# Changing a nanobody against a GntR family regulator

The target is a GntR family transcriptional regulator from Actinomycetes.

Target sequence: MLRIERLRLASGEPMAIETTHLSARRFPGLRGVLASCPSLYTALAEVYGVRLSSADETIETSLSTPREAALLATDVGLPMLLMSRHSRDAEGAPVEWVRSVYRGSRYKFVATLRRPAVWGA

Starting nanobody, numbered sequentially: QVQLVESGGGLVQAGGSLRLSCAASGFTISNYLGHWYRQAPGKEREWVAAINPDGTKTHYADSVKGRFTISRDNAKNTVYLQMNSLKPEDTAVYYCNVGRPGSSSPADDYWGQGTQVTVSA

Structure prediction before any mutation:
Amino acid sequence: MLRIERLRLASGEPMAIETTHLSARRFPGLRGVLASCPSLYTALAEVYGVRLSSADETIETSLSTPREAALLATDVGLPMLLMSRHSRDAEGAPVEWVRSVYRGSRYKFVATLRRPAVWGA
Amino acid sequence: QVQLVESGGGLVQAGGSLRLSCAASGFTISNYLGHWYRQAPGKEREWVAAINPDGTKTHYADSVKGRFTISRDNAKNTVYLQMNSLKPEDTAVYYCNVGRPGSSSPADDYWGQGTQVTVSA
């Protein structure tokens, strides 16, 4: 299992801690690829021929840990949005698991729900 | 019988050039992604370069960018690596890999046995 942690910035300030898990067996040498091609999805598509097709996403709340507070330049014990995403390719095979921790007071998740024409229930 | 065979390795002085070839037999690689990897003694295998099936997109590790060129000739069922301005740190066994885009199956992924490149000071 390959684990990649990134600090995401907005206007030069820390926004989120993003941790991505991928198969090292399916993506040999991905760390070296990402050093020269920082876009993960571009690297997956162009070097490995893999495109995401679907994902399951979970959103929770948490309190900032000392490590998270230091990395995000904020205080310990503040509300955070914890986002978890499991993404799959067109064959349904797992591609990535992503866990992101956002400062809760500055971000929100928005979803638009529609009645599916062909989805059924 | 299906195989990839690398050739063109050898001993060369620093600043010299070599051209590696990776010829496929028993299957057609024109719809496969092409890759070169290398492994120096006592080190992990590292990614070097990638090329898409029609040859229009290439990617390189930072350590070889500007010096190495990956190419392919689909009519000859072959992937190439032109290595210029060679350095002693380029000394490694070079492996060819091809993989089918969008497939998660190990049966759609092939490796050669490797060819030795040695760069003397």
């Amino acid at each position: 299992m390959l684990r990649i942690e990134r600090l995401r910035l907005a206007s030069g300030e820390p926004m989120a801690i993003e941790t991505t898990h991928l198969s090292a067996r399916r993506f040999p040498g991905l760390r070296g690829v990402l050093a020269s091609c920082p876009s993960l999805y571009t690297a997956l598509a162009e070097v490995y021929g893999v495109r995401l097709s679907s994902a399951d996403e979970t959103i929770e709340t948490s309190l900032s840990t000392p490590r998270e507070a230091a990395l995000l330049a904020t205080d310990v014990g503040l509300p955070m949005l914890l986002m978890s995403r499991h993404s799959r390719d067109a064959e349904g095979a797992p591609v990535e698991w992503v866990r992101s921790v956002y400062r809760g007071s500055r971000y929100k998740f928005v979803a638009t729900l529609r009645r599916p024409a062909v989805w059924g229930a | 019988q299906v195989q990839l065979v690398e050739s063109g390795g050898g001993l060369v002085q620093a600043g010299g050039s070599l051209r590696l070839s990776c010829a496929a037999s028993g299957f057609t690689i024109s719809n496969y992604l092409g890759h070169w990897y290398r492994q120096a003694p006592g080190k992990e295998r590292e990614w070097v370069a990638a090329i898409n099936p029609d040859g229009t997109k290439t990617h390189y590790a930072d350590s070889v960018k500007g010096r190495f060129t990956i190419s392919r000739d689909n009519a000859k069922n072959t992937v190439y690596l032109q290595m210029n301005s060679l350095k002693p740190e380029d000394t490694a066994v070079y492996y060819c890999n091809v993989g089918r885009p969008g497939s998660s199956s190990p049966a759609d992924d092939y490796w050669g046995q490797g060819t030795q490149v040695t760069v003397s000071a």

All structures and binding effects here are computed, not measured.

## Round 1

True or false: the L33Y+S103A+S104L variant binds less tightly than the starting nanobody.

Prediction: True. Originally, binder Leu33 (CDR1) rests on target Tyr48, while in CDR3 Ser103 grazes target Arg26 and Glu91, and Ser104 hydrogen-bonds to Glu91. Leucine cannot make that bond, but the variant has no reliable pose to reveal the cause.

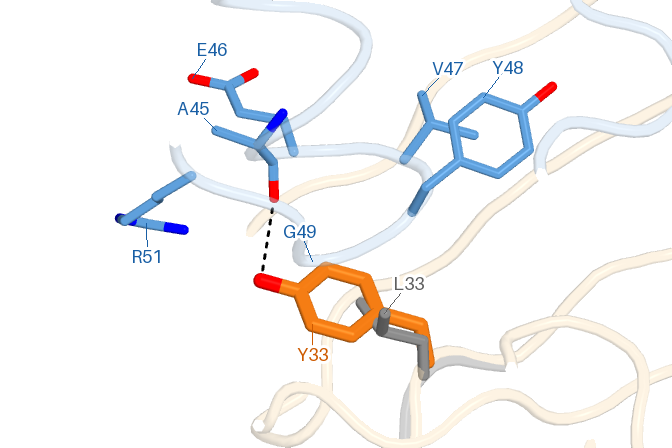
L33Y near target Glu46 to Gly49, with the old side chain gray, the new orange and target residues blue. Only one of the repeated predictions is pictured each time, with dashes for its possible hydrogen bonds; the text goes by what most predictions agree on, which may be fewer bonds.

## Round 2

Does L33Y+P101A+S104L weaken binding?

Prediction: Yes, greatly. Binder Pro101 (CDR3) only brushes target Gly49, though its ring may stiffen the loop. The variant cannot be placed confidently, leaving the loss unexplained.

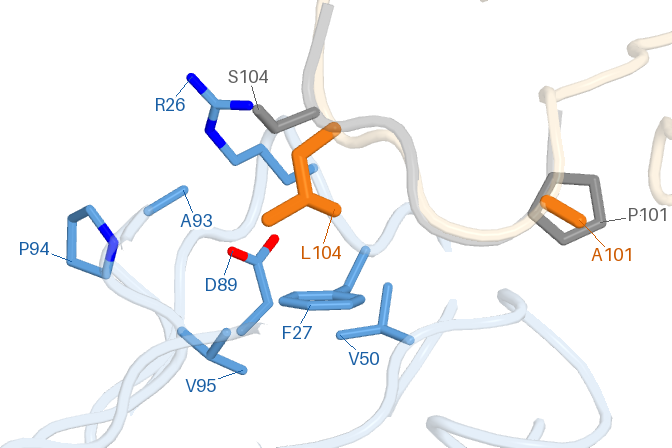
S104L and P101A near target Arg26, Val50 and Ala93.

## Round 3

Would L33N+P101A+A107G be worth keeping?

Prediction: No, binding declines sharply, and the pose is uncertain. Polar asparagine may suit target Tyr48 less than leucine does. Binder Ala107 (CDR3) had no lasting contact to lose.

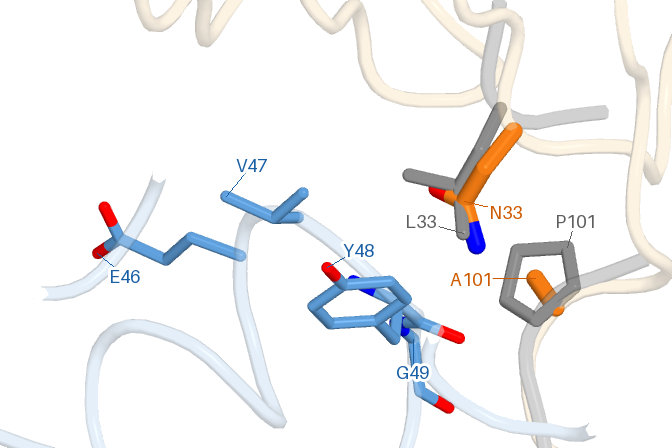
L33N and P101A near target Glu46 to Gly49.

## Round 4

Assume A50P+G102L+S103T is introduced. Does binding drop?

Prediction: Yes, steeply, with no dependable pose. Binder Ala50 (CDR2) sits against target Val47, and Gly102 (CDR3) bonds backbone to backbone with target Gly49. Both spots may need small residues.

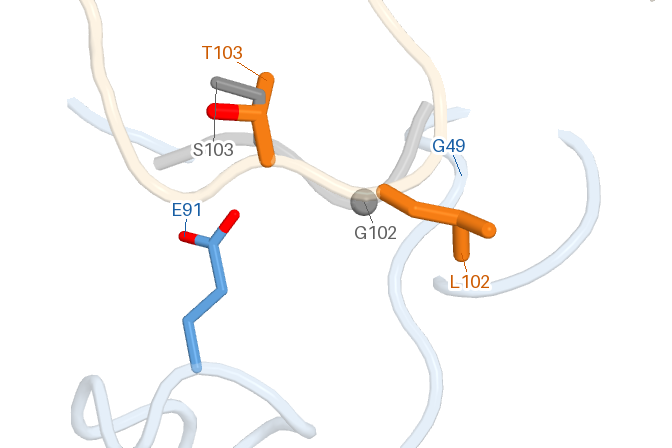
G102L and S103T overlaid on the earlier pose, near target Gly49 and Glu91.

## Round 5

True or false: the H59R+S104R variant binds less tightly than the running best.

Prediction: True, far less tightly. Binder His59 (CDR2) hydrogen-bonds to target Glu46 and nestles against it and Val47. Arginines might seem suited to target Glu46 and Glu91, but no convincing pose emerges, so complementary charge appears insufficient.

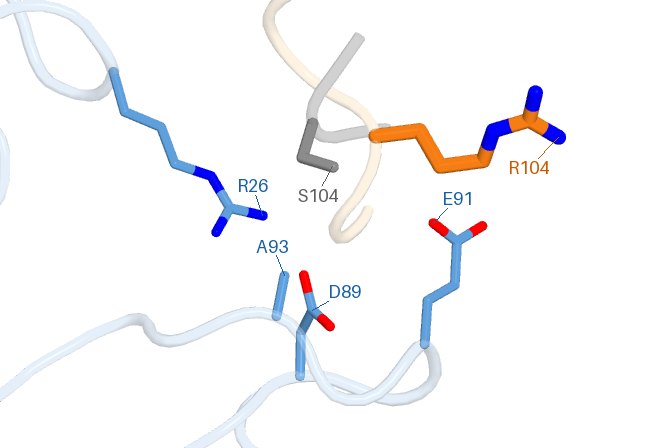
S104R near target Arg26, Asp89 and Glu91.

## Round 6

Does L33Y+S103A+D109E weaken binding?

Prediction: No, it strengthens it, and this becomes the running best. Where binder Leu33 met only target Tyr48, the broader tyrosine spans Glu46 to Gly49. Ala103 remains peripheral, and Glu109 (CDR3) newly skims target Arg25 and Pro28.

Binder Pro101 and Trp111 settle on target Gly49 and Pro28 respectively, and Asp62 gains a backbone bond to target Ser36, although Ser104 loses its bond. The aromatic ring plausibly helps, but round 1 shows it is no guarantee.

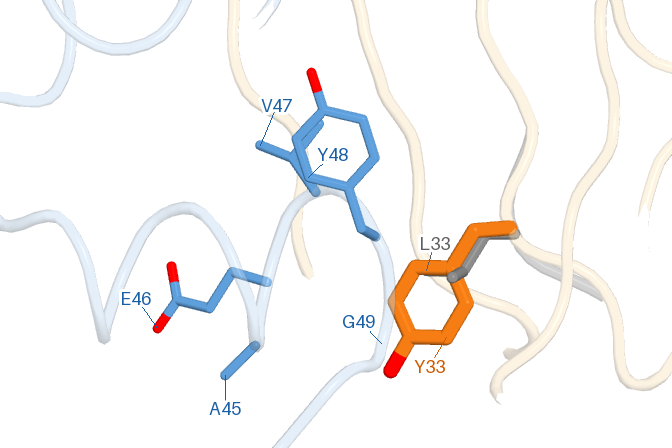
L33Y beside target Ala45 to Gly49.

## Round 7

Would A50D+R100L+E109Y be worth keeping?

Prediction: No, binding falls heavily, and placement is unreliable. Binder Arg100 (CDR3) and Glu109 made only glancing contacts, the former with target Tyr48. A likelier culprit is aspartate's charge beside hydrophobic target Val47.

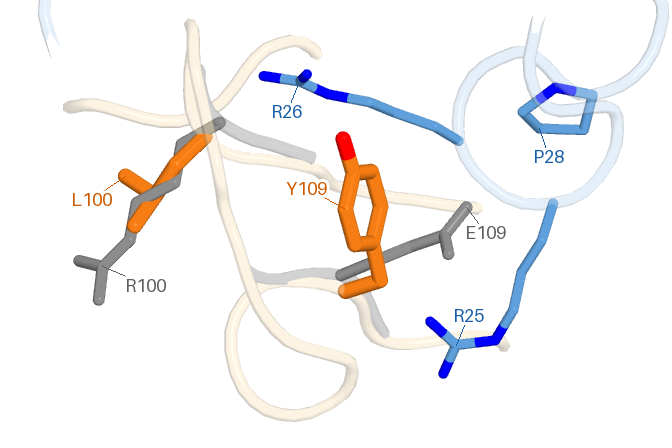
E109Y and R100L overlaid on the earlier pose, near target Arg25, Arg26 and Pro28.

## Round 8

Assume Y33K+A50L+P101A is introduced. Does binding drop?

Prediction: Yes, by a wide margin, without a trustworthy pose. Lysine lacks the flat ring binder Tyr33 lays across the target, leucine may crowd target Val47, and alanine replaces a proline resting on target Gly49.

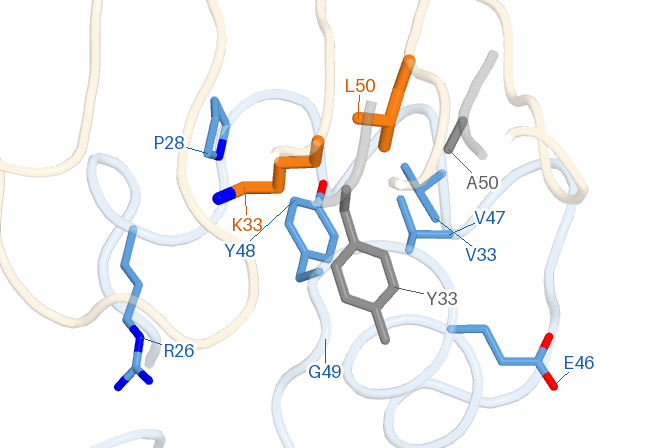
Y33K and A50L near target Val33 and Glu46 to Gly49.

## Round 9

True or false: the Y33F+H59Q variant binds less tightly than the running best.

Prediction: True. Binder Phe33 still covers target Val47 to Gly49, and Gln59 keeps the hydrogen bond to Glu46. However, both stop packing against Glu46, as does binder Lys57. This looser fit probably outweighs binder Trp47's added contact with target Val47.

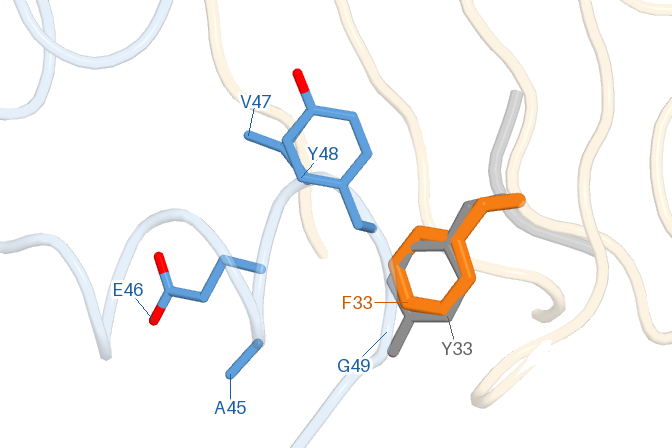
Y33F beside target Ala45 to Gly49.

## Round 10

Does G99R+P101A weaken binding?

Prediction: No, it improves it, and both changes are carried forward. Binder Gly99 (CDR3) had no stable contact, whereas arginine reaches the target's Arg26 backbone with a hydrogen bond and lies along Pro28 and Tyr48.

Ala101 touches the target more lightly than proline did, and Asp62 loses its backbone bond. Yet binder His35 now packs against target Tyr48, and Gly102 bonds to that residue's backbone. Arginine's reach is a plausible, though not isolated, cause.

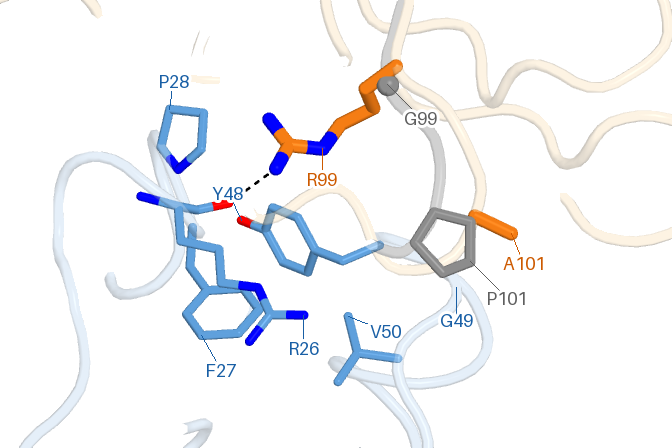
G99R and P101A near target Arg26, Pro28, Tyr48 and Gly49.

## Round 11

Would Y33R+N52L+G102L be worth keeping?

Prediction: No, binding is much weaker, and the pose is unresolved. In the running best, binder Tyr33 also bonds to target Ala45's backbone, Asn52 (CDR2) grazes Glu46, and Gly102's backbone bonds to Arg26, Tyr48 and Gly49. Two well-connected residues are thus replaced together.

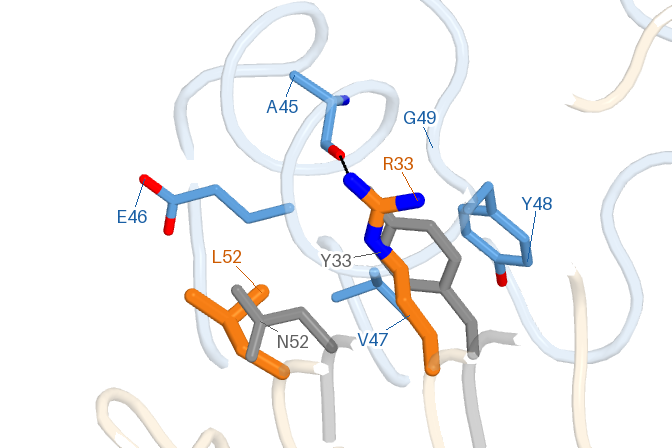
Y33R and N52L near target Ala45 to Gly49.

## Round 12

Assume Y32K+S104L+A107G is introduced. Does binding drop?

Prediction: No, it rises, giving a new running best. Binder Ser104 had been leaning on target Arg26, and the larger, hydrophobic leucine reaches Ala93 too. Binder Arg100 gains a salt bridge to target Glu91. Positions 32 (CDR1) and 107 make no persistent contact before or after.

S104L also featured in the losses of rounds 1 and 2. It may cost less now that serine's bond to Glu91 is already gone.

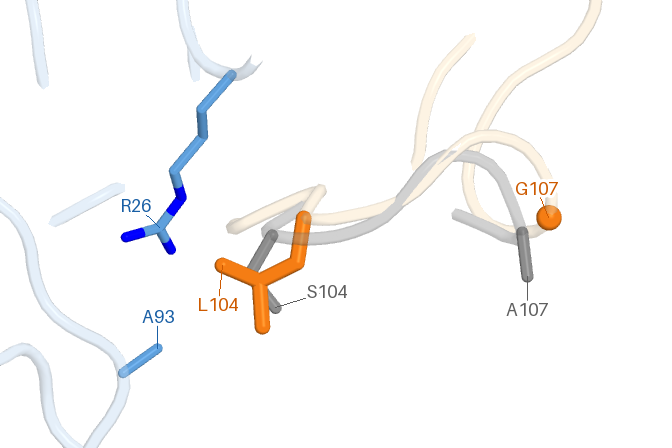
S104L and A107G with target Arg26 and Ala93.

## Round 13

True or false: the N52I+G102L variant binds less tightly than the running best.

Prediction: True, far less tightly, with no credible pose. Binder Asn52 hardly meets target Glu46, so suspicion falls on position 102, where a side chain could obstruct the close backbone approach.

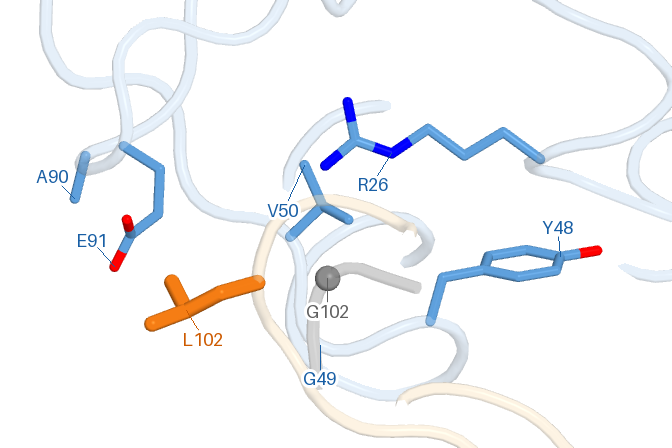
G102L near target Arg26, Tyr48 and Gly49.

## Round 14

Does A50E+H59K+S105Q weaken binding?

Prediction: Yes, severely, and the pose is doubtful. Glutamate brings bulk and charge toward target Val47, while lysine replaces a histidine ring fitted against target Cys37, Glu46 and Val47. Binder Ser105 (CDR3) merely brushed target Arg25.

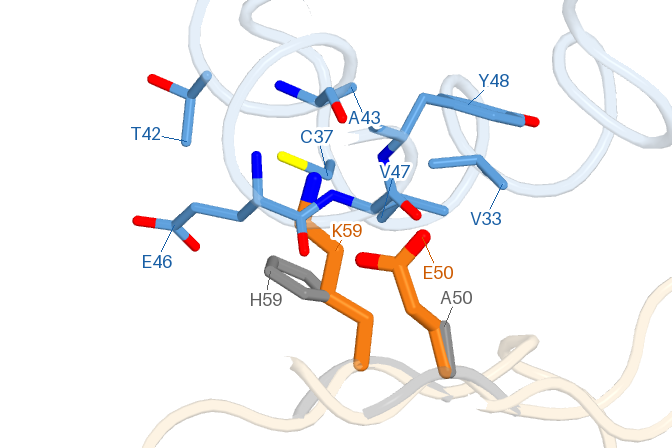
H59K and A50E overlaid on the earlier pose, near target Cys37, Glu46 and Val47.

## Round 15

Would R99Q+R100Y be worth keeping?

Prediction: No, binding declines sharply. Binder Gln99 retains the bond to target Arg26's backbone but leaves Pro28. Uncharged Tyr100 forfeits the Glu91 salt bridge and finds no replacement. Binder Tyr33 and His35 also lose packing along target Glu46 to Tyr48, which regained contacts from Asp62 and Trp111 apparently cannot offset.

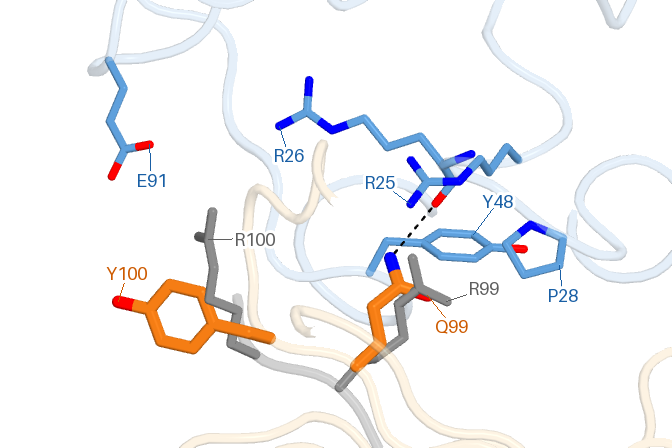
R99Q and R100Y near target Arg26, Pro28 and Glu91.

## Round 16

Assume H35Q+R99L+G102A is introduced. Does binding drop?

Prediction: Yes, greatly, and no pose is well supported. Binder His35 (CDR1) bonds to target Val47's backbone and packs against Val47 and Tyr48. Glutamine lacks its ring, leucine lacks Arg99's hydrogen-bonding tip, and even alanine may crowd position 102.

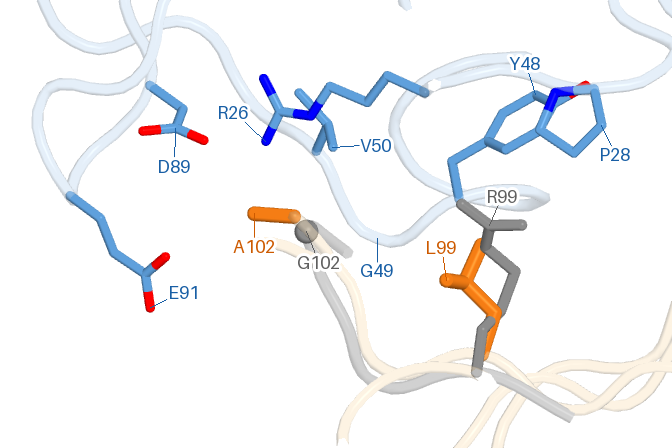
G102A and R99L overlaid on the earlier pose, near target Arg26, Pro28 and Gly49.

## Round 17

True or false: the A103S+L104S variant binds less tightly than the running best.

Prediction: True. With the original serines restored, binder position 103 loses the backbone bond it had acquired to target Arg26, and position 104 keeps Arg26 but loses Ala93. The nonpolar pair appears to seat the loop better.

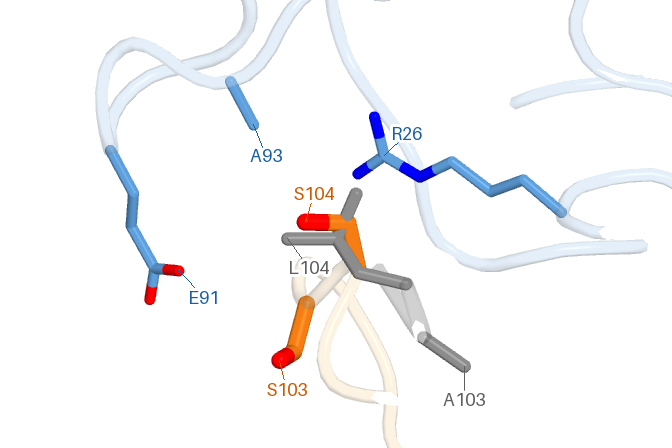
L104S and A103S near target Arg26, Glu91 and Ala93.

## The overall best

The round 12 design, Y32K+L33Y+G99R+P101A+S103A+S104L+A107G+D109E, is predicted to bind far better than the start, with moderate confidence in its interface.

Final sequence: QVQLVESGGGLVQAGGSLRLSCAASGFTISNKYGHWYRQAPGKEREWVAAINPDGTKTHYADSVKGRFTISRDNAKNTVYLQMNSLKPEDTAVYYCNVRRAGALSPGDEYWGQGTQVTVSA

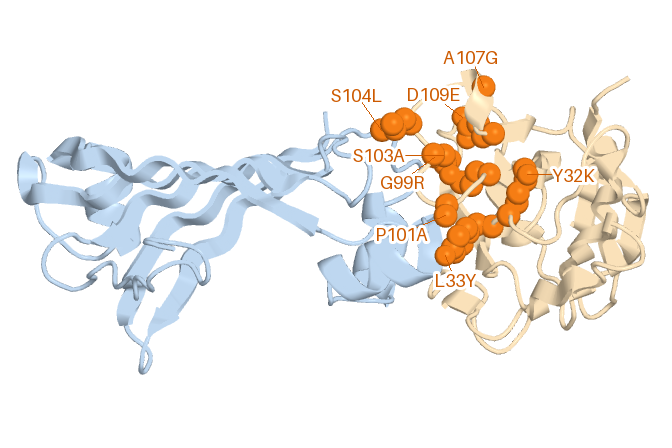
The final complex, with the target pale blue, the binder pale orange and changed side chains as orange spheres.

## What this target wants

The predictions favor close coverage of target Glu46 to Gly49, at a helix end: binder tyrosine at 33, histidines at 35 and 59, a small alanine at 50, and Lys57 salt-bridged to Glu46. In the binder's framework, never varied here, Tyr37 holds target Pro28, Trp47 covers Gly29, Gly32 and Val33, and Tyr60 and Asp62 meet Ser36.

In CDR3, they favor Arg99 reaching target Arg26 and Pro28, Arg100 pairing with Glu91, glycine at 102 for backbone bonding, and nonpolar Ala103 and Leu104 beside target Arg26.

They disfavor any side chain at binder position 102, bulk, charge or proline at 50, nonaromatic polar residues at 33, and replacing His35, His59 or either arginine. Because every round combines changes, these individual preferences remain inferences.